# Mutating a nanobody against archease

The target is the protein archease from Thermodesulfobacteriota.

Target sequence: MKRYEFIKHTADIGIKVYGKDKKSLFLNAAYAFFALITDLKTVTPKKEIKLEVKGQDLEDLFFNWLDELLFLFDTKGFVGCEITIEKLEQKKILAKIKGENFNPQKHPLNACIKAVTYHNFKVNHIDDRFQAQVIFDI

Starting nanobody, numbered sequentially along the chain: QVQLVESGGGLVQAGGSLRLSCAASGSTSSIKSNGWYRQAPGKERELVAAITSIRSRAYYADSVKGRFTISRDNAKNTVYLQMNSLKPEDTAVYYCAAAVIAGIIGYWGQGTQVTVSS

Here is the predicted structure of the unmutated complex.
Amino acid sequence: MKRYEFIKHTADIGIKVYGKDKKSLFLNAAYAFFALITDLKTVTPKKEIKLEVKGQDLEDLFFNWLDELLFLFDTKGFVGCEITIEKLEQKKILAKIKGENFNPQKHPLNACIKAVTYHNFKVNHIDDRFQAQVIFDI
Amino acid sequence: QVQLVESGGGLVQAGGSLRLSCAASGSTSSIKSNGWYRQAPGKERELVAAITSIRSRAYYADSVKGRFTISRDNAKNTVYLQMNSLKPEDTAVYYCAAAVIAGIIGYWGQGTQVTVSS
């Protein structure tokens, strides 16, 4: 089953993310996000960070999840390659991410993401499966 | 193209406060985030606080959470670090930094000494 795919837009880029359940949806979204930024094969799990992200509902939580990953990249240069979802509740996700700080001598920079957006933002539960779409500003 | 000038360092007693300023000039519109780093003698430079240009979200190292506040005045192109409840272990040279590519510091200030006496 495809975990994610990239969407090309005129000035923006995006992802479609698939999951058999909520945990796999959030897991695959994190992989898609980091794969959009760089080549995951170049990332070594040298350090671990712990995340707690909250939201008002599933869609808000999913948005905030991606926004937190962007925040970590923007402030610390963190790129993840190994994600573990420890707990996923209706309004909260707890996760651990292994990775390293972005190094332009080691990691290609494939996209410069300015923001996670609500443009065509979707999280759907269809036939006991989950699908999401996110467009990023660049 | 970006120049960063720190000010506000000095000697302060434990429990006291200082406010550091970092004035930016030049091509500041390309900055994605600003940060404050510190380096104590014999230690590696560490990130203390950072703030993103969009949404102005702030990151803090665990050692300073609740005591330090980073903020930005866009009209003055100035980033501040308010340091409260200072401890001797906060003693370090503090550096202002700006990233053009997220997570990669493209510009550094020259540093300002902060010394916290017991």

All structures and binding outcomes here come from a structure prediction model and have not been measured.

1. Q: In the nanobody's CDR2 loop, A58 grazes target F71, while Y59 rests against target F71 and K76. What does A58G+Y59W do?
A: It comes out ahead in the prediction and becomes the parent, the design that is mutated until another beats it. W59 keeps both contacts and adds target T75, although nanobody G103 loses a backbone hydrogen bond to target F73. The larger ring may cover this helix better, but glycine could also contribute.

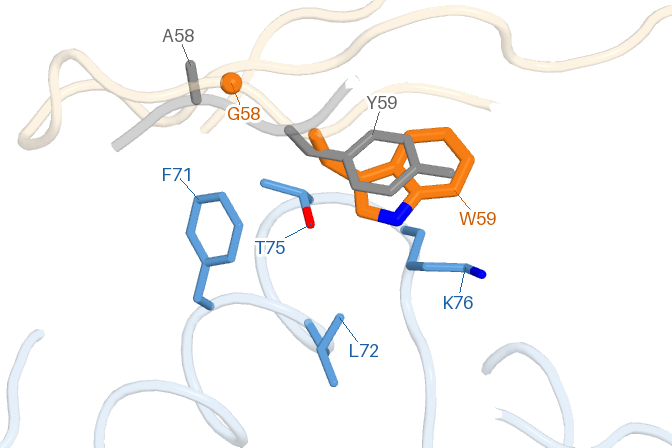
A58G+Y59W is shown near target F71, L72, T75 and K76, with old side chains gray, new ones orange and target residues blue. Here and below, any dashes link polar atoms that lie close in one sampled model; the description keeps to bonds found in a majority of the models.

2. Q: Nanobody T52 lies against target D74, and I104, in CDR3, against target loop residues F102 and P104. How does T52I+I104L fare?
A: Computed binding goes down, so the parent stays. I52 spreads over target F71, D74 and T75, while L104 loses target F102. Either crowding at 52 or the lost loop contact could be responsible.

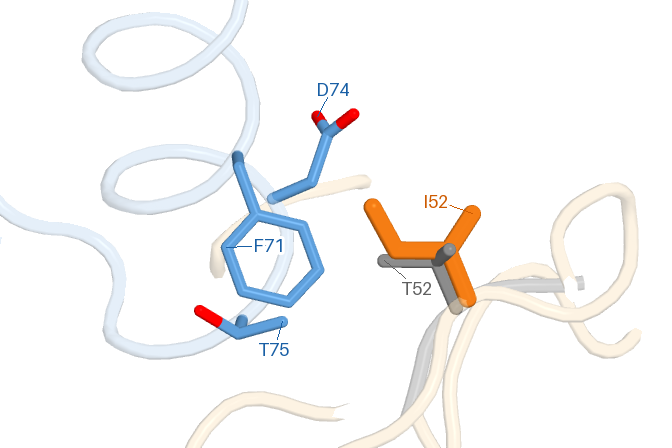
T52I is shown beside target F71, D74 and T75.

3. Q: S33, in CDR1, hydrogen-bonds to the backbone of target D74, and G103, in CDR3, skims target F73, D74, G77 and F102. What follows from S33N+G103E?
A: The predicted effect is strongly negative. The model cannot place this variant reliably, so its contacts are unknown. Both side chains grow, and one or both may lack room.

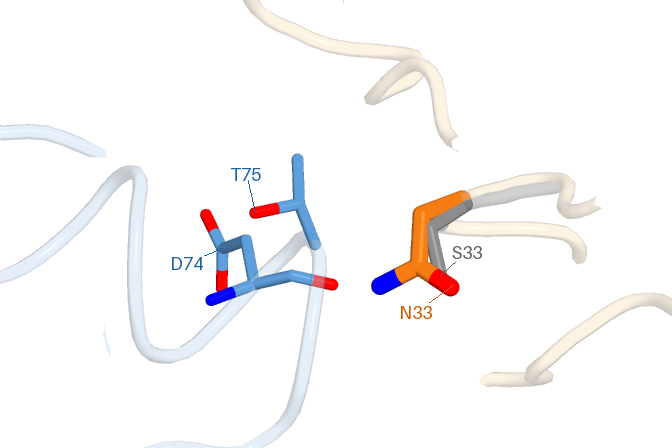
S33N is overlaid on the parent's pose, near target D74 and T75.

4. Q: K32, in CDR1, has no consistent target contact in the parent, and A102, in CDR3, sits against target F73 and D74. What about K32Q+A102P?
A: The pair is predicted to improve binding and is carried forward. Q32 also lacks a steady partner, and P102 keeps alanine's contacts. Proline may stiffen the loop in a useful shape, though the two effects cannot be separated.

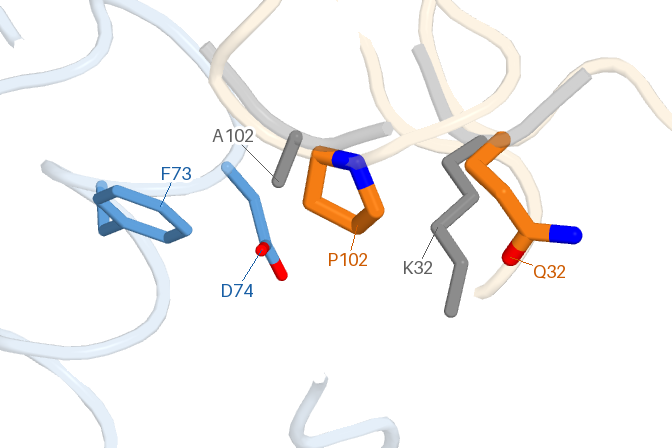
K32Q+A102P appears with target F73 and D74.

5. Q: With that proline resting on target F73 and D74, what does P102F do?
A: It comes out behind in the prediction, and proline stays. The new ring contacts target D74 but loses F73, suggesting that a compact residue fits this spot better.

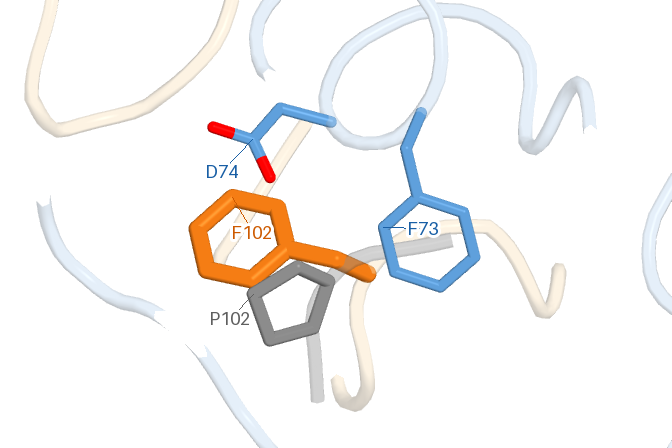
P102F is drawn beside target F73 and D74.

6. Q: I54, in CDR2, only brushes K114 on a target strand. What happens with I54R?
A: Computed binding is essentially unchanged, and the parent keeps isoleucine. R54 lies against target K114, bringing two positive charges close together. The added contact and the repulsion may cancel.

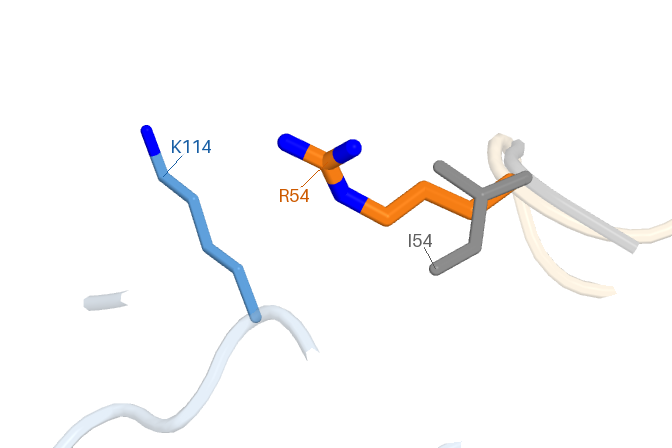
I54R is shown next to target K114.

7. Q: Nanobody G58 makes only glancing contact with target F71. How does G58P fare?
A: The mutation is predicted to impair binding. Proline touches F71 just as lightly, so the contacts offer no explanation. CDR2 may need a backbone shape that glycine adopts more easily.

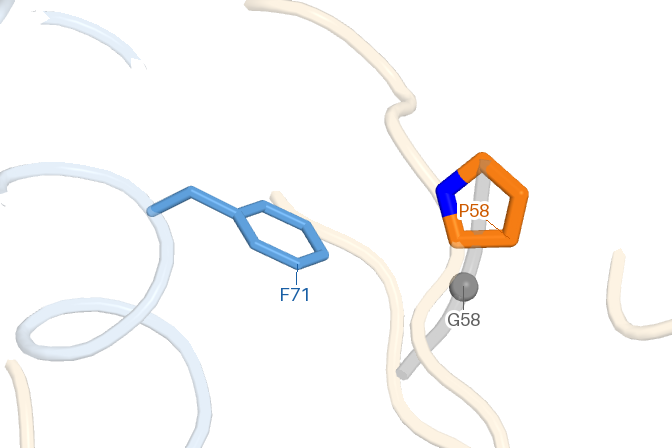
G58P is shown near target F71.

8. Q: R55, in CDR2, forms a salt bridge and a backbone hydrogen bond with target D67 and leans on target F71. I101, in CDR3, grazes target L109 and C112. What does R55T+I101V do?
A: The predicted effect is negative. T55 has no lasting contact, V101 brushes only L109, and nearby contacts shift, with nanobody L47 leaving target K76. Losing the charge pair is a plausible cause, although this step does not isolate it.

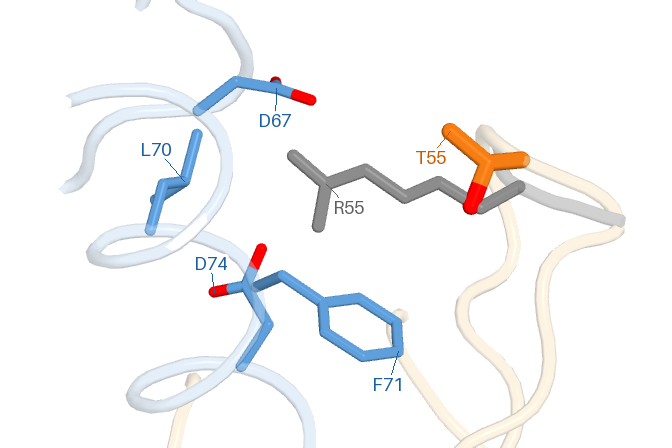
R55T appears with target D67, L70, F71 and D74.

9. Q: Nanobody I104 rests on target F102 and P104. What comes of I104V?
A: Computed binding goes up, and this variant becomes the parent. Valine touches the same two residues, so no new partner accounts for the gain. A shorter hydrophobic branch may settle more easily against the loop.

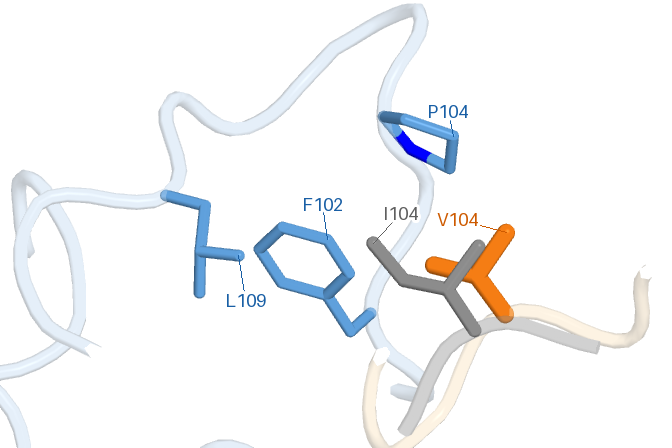
I104V is drawn with target F102, P104 and L109.

10. Q: Nanobody G58 still just reaches target F71. What is the effect of G58D?
A: The variant falls behind in the prediction. D58 gains no partner, and among several shifts nearby, nanobody R55 loses target F71 and W59 loses target T75. Replacing glycine may disturb how CDR2 presents these side chains.

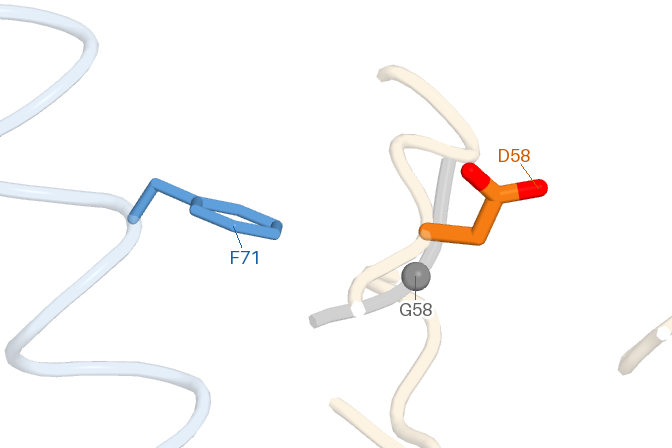
G58D is shown beside target F71.

11. Q: The methyl group of A50, in CDR2, sits against target T75. What does A50Y do?
A: Computed binding drops sharply, and the model finds no dependable binding arrangement. Tyrosine probably cannot fit where alanine meets the helix.

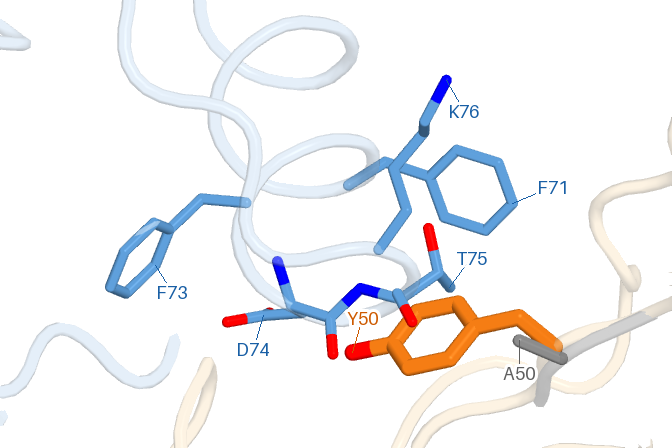
A50Y is overlaid on the parent's pose, with target F71 and F73 through K76.

12. Q: R57, in CDR2, forms salt bridges with target D67 and E68 and lies along target F71. How does R57V fare?
A: It is predicted to impair binding severely. Valine loses both bridges and scarcely reaches F71, and a new bridge from nanobody R55 to target E68 does not make up for it. Arginine seems suited here because it offers both charge for the acids and a long chain for the ring.

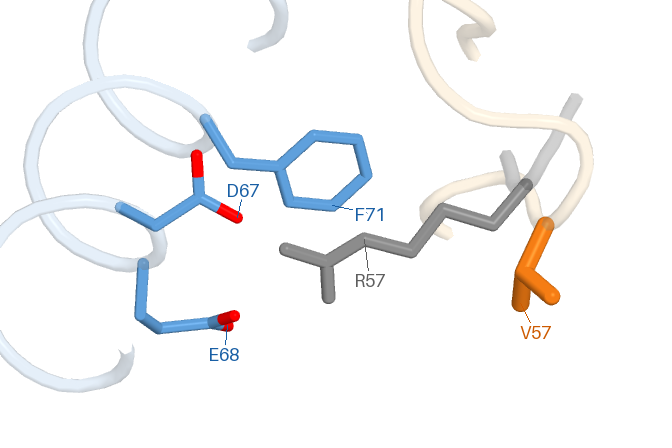
R57V appears with target D67, E68 and F71.

13. Q: Nanobody T52 contacts target D74 and T75, and W59 covers target F71, T75 and K76. What follows from T52N+W59F?
A: The pair has a negative predicted effect. N52 retains only a faint contact with D74, while F59 keeps all of tryptophan's partners. Poorer packing at 52 may be the cause, though the smaller ring could matter too.

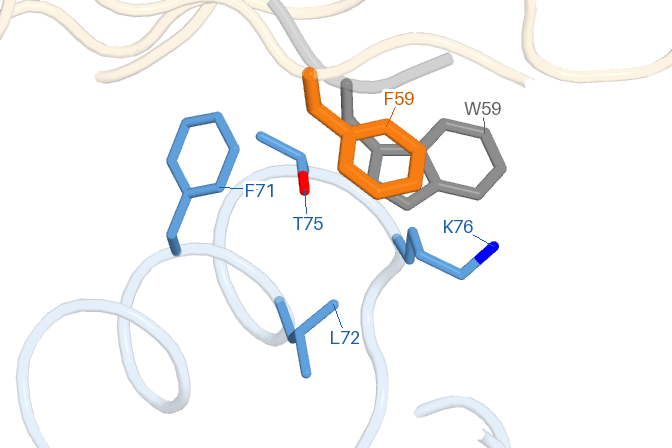
W59F is drawn with target F71, L72, T75 and K76.

14. Q: In CDR2, I51 brushes target T75 and G58 brushes target F71. What about I51L+G58P?
A: Computed binding goes down. L51 has no consistent contact, and nanobody T52 and R55 lose packing on target D74 and F71, respectively, despite gains elsewhere. Proline alone was unfavorable in step 7, so it may be enough to explain this result.

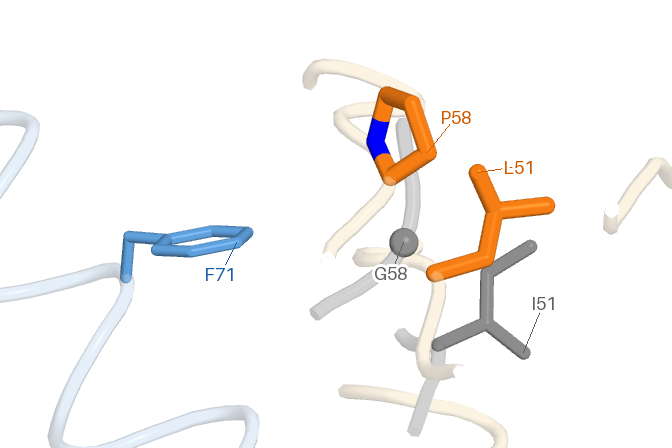
I51L+G58P is shown near target F71.

15. Q: Nanobody G58 sits at the edge of target F71, and V104 lies on target F102 and P104. What does G58T+V104I do?
A: It comes out far behind in the prediction, with no trustworthy pose to inspect. Restoring isoleucine undoes step 9, but earlier parents docked with that residue, so threonine at 58 is the likelier source of so large a loss.

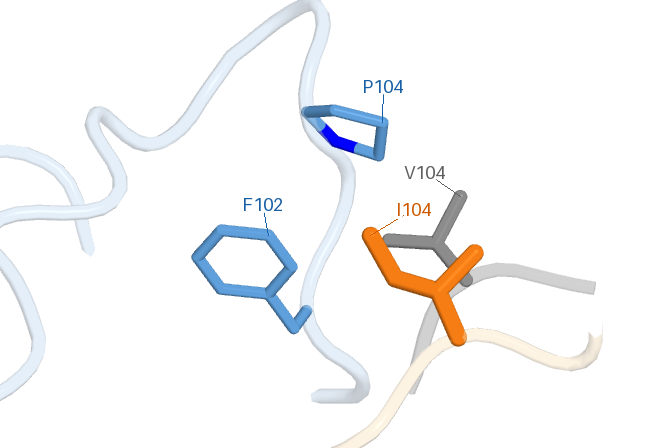
V104I appears with target F102 and P104.

16. Q: Nanobody S33 now only grazes target D74, while R55 pairs with target D67 and rests on target F71. How does S33T+R55Q fare?
A: The pair is predicted to impair binding. T33 hydrogen-bonds to the backbone of D74, while Q55 trades the salt bridge for a hydrogen bond and loses F71. As in step 8, the missing arginine may be the cost, but again it is not the only change.

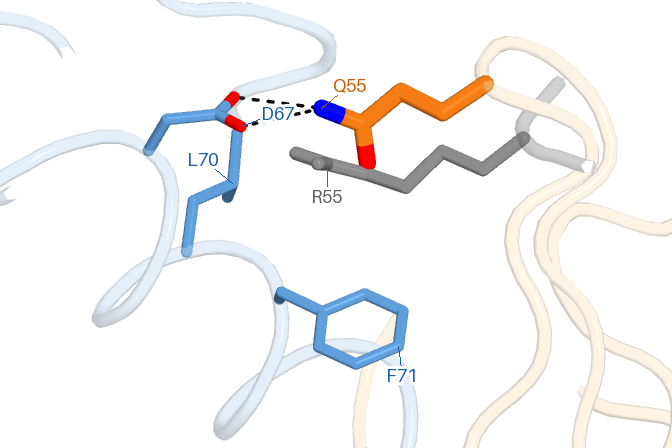
R55Q is drawn with target D67, L70 and F71.

17. Q: Nanobody A50 sits against target T75, which its neighbor I51 touches lightly. What happens with A50Y+I51R?
A: The predicted effect is strongly negative, and the complex cannot be modelled with confidence. A50Y did the same alone, so its bulk probably suffices, and little can be learned about I51R.

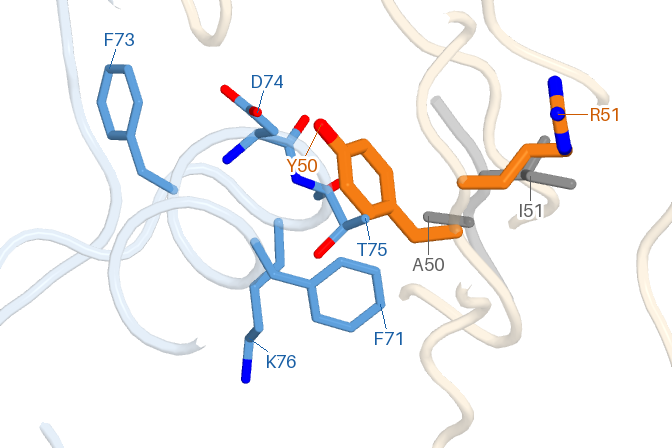
A50Y+I51R is overlaid on the parent's pose, with target F71 and F73 through K76.

18. Q: Nanobody T52 lies against target D74 and T75. What does T52S do?
A: Computed binding goes up, and the mutation is kept. Serine holds both contacts, and nanobody R55 gains packing and a salt bridge with target D74, although W59 loses target T75. Removing a methyl group may let CDR2 settle so that R55 reaches another acid.

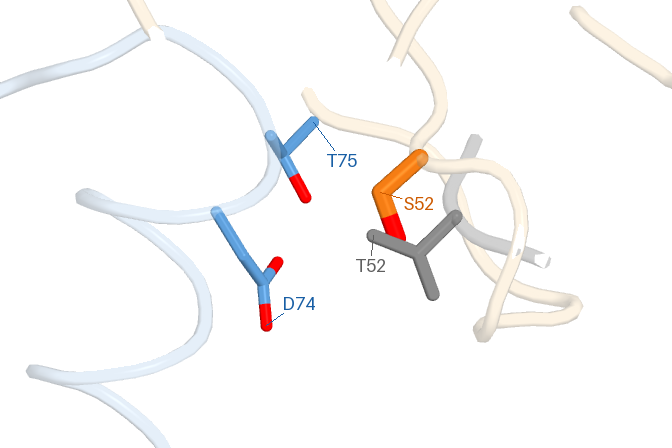
T52S is shown beside target D74 and T75.

The best design carries K32Q+T52S+A58G+Y59W+A102P+I104V. It comes out far ahead of the start in the prediction, with a confidently modelled interface.

Final sequence: QVQLVESGGGLVQAGGSLRLSCAASGSTSSIQSNGWYRQAPGKERELVAAISSIRSRGWYADSVKGRFTISRDNAKNTVYLQMNSLKPEDTAVYYCAAAVIPGVIGYWGQGTQVTVSS

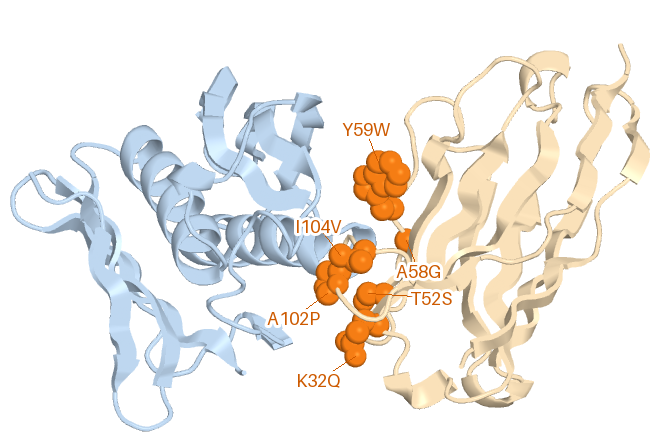
The whole final complex is shown with the target pale blue, the nanobody pale orange and side chains that differ from the start as orange spheres.

What does this target want from a binder? The predictions favor a CDR2 that matches both the acidic and aromatic character of the target's helical stretch from D67 to K76. Nanobody R57 pairs with target E68, R55 pairs with target D67 and D74, and both lie on target F71. The evidence is firmest for R57, which was mutated alone. A broad aromatic at nanobody position 59 covers target F71 and K76, and framework L47 also meets K76.

Elsewhere, the predictions favor compact nanobody residues: alanine at 50 against target T75, serine at 52 against D74 and T75, and glycine at 58. In CDR3, proline at 102 fits target F73 and D74, while hydrophobic I101 and V104 meet target F102 and P104, respectively.

The predictions argue against large rings at nanobody positions 50 and 102, replacing G58, and giving up either arginine. Enlarging positions 33 and 103 together is also disfavored, and a positive charge beside target K114 brings no computed gain.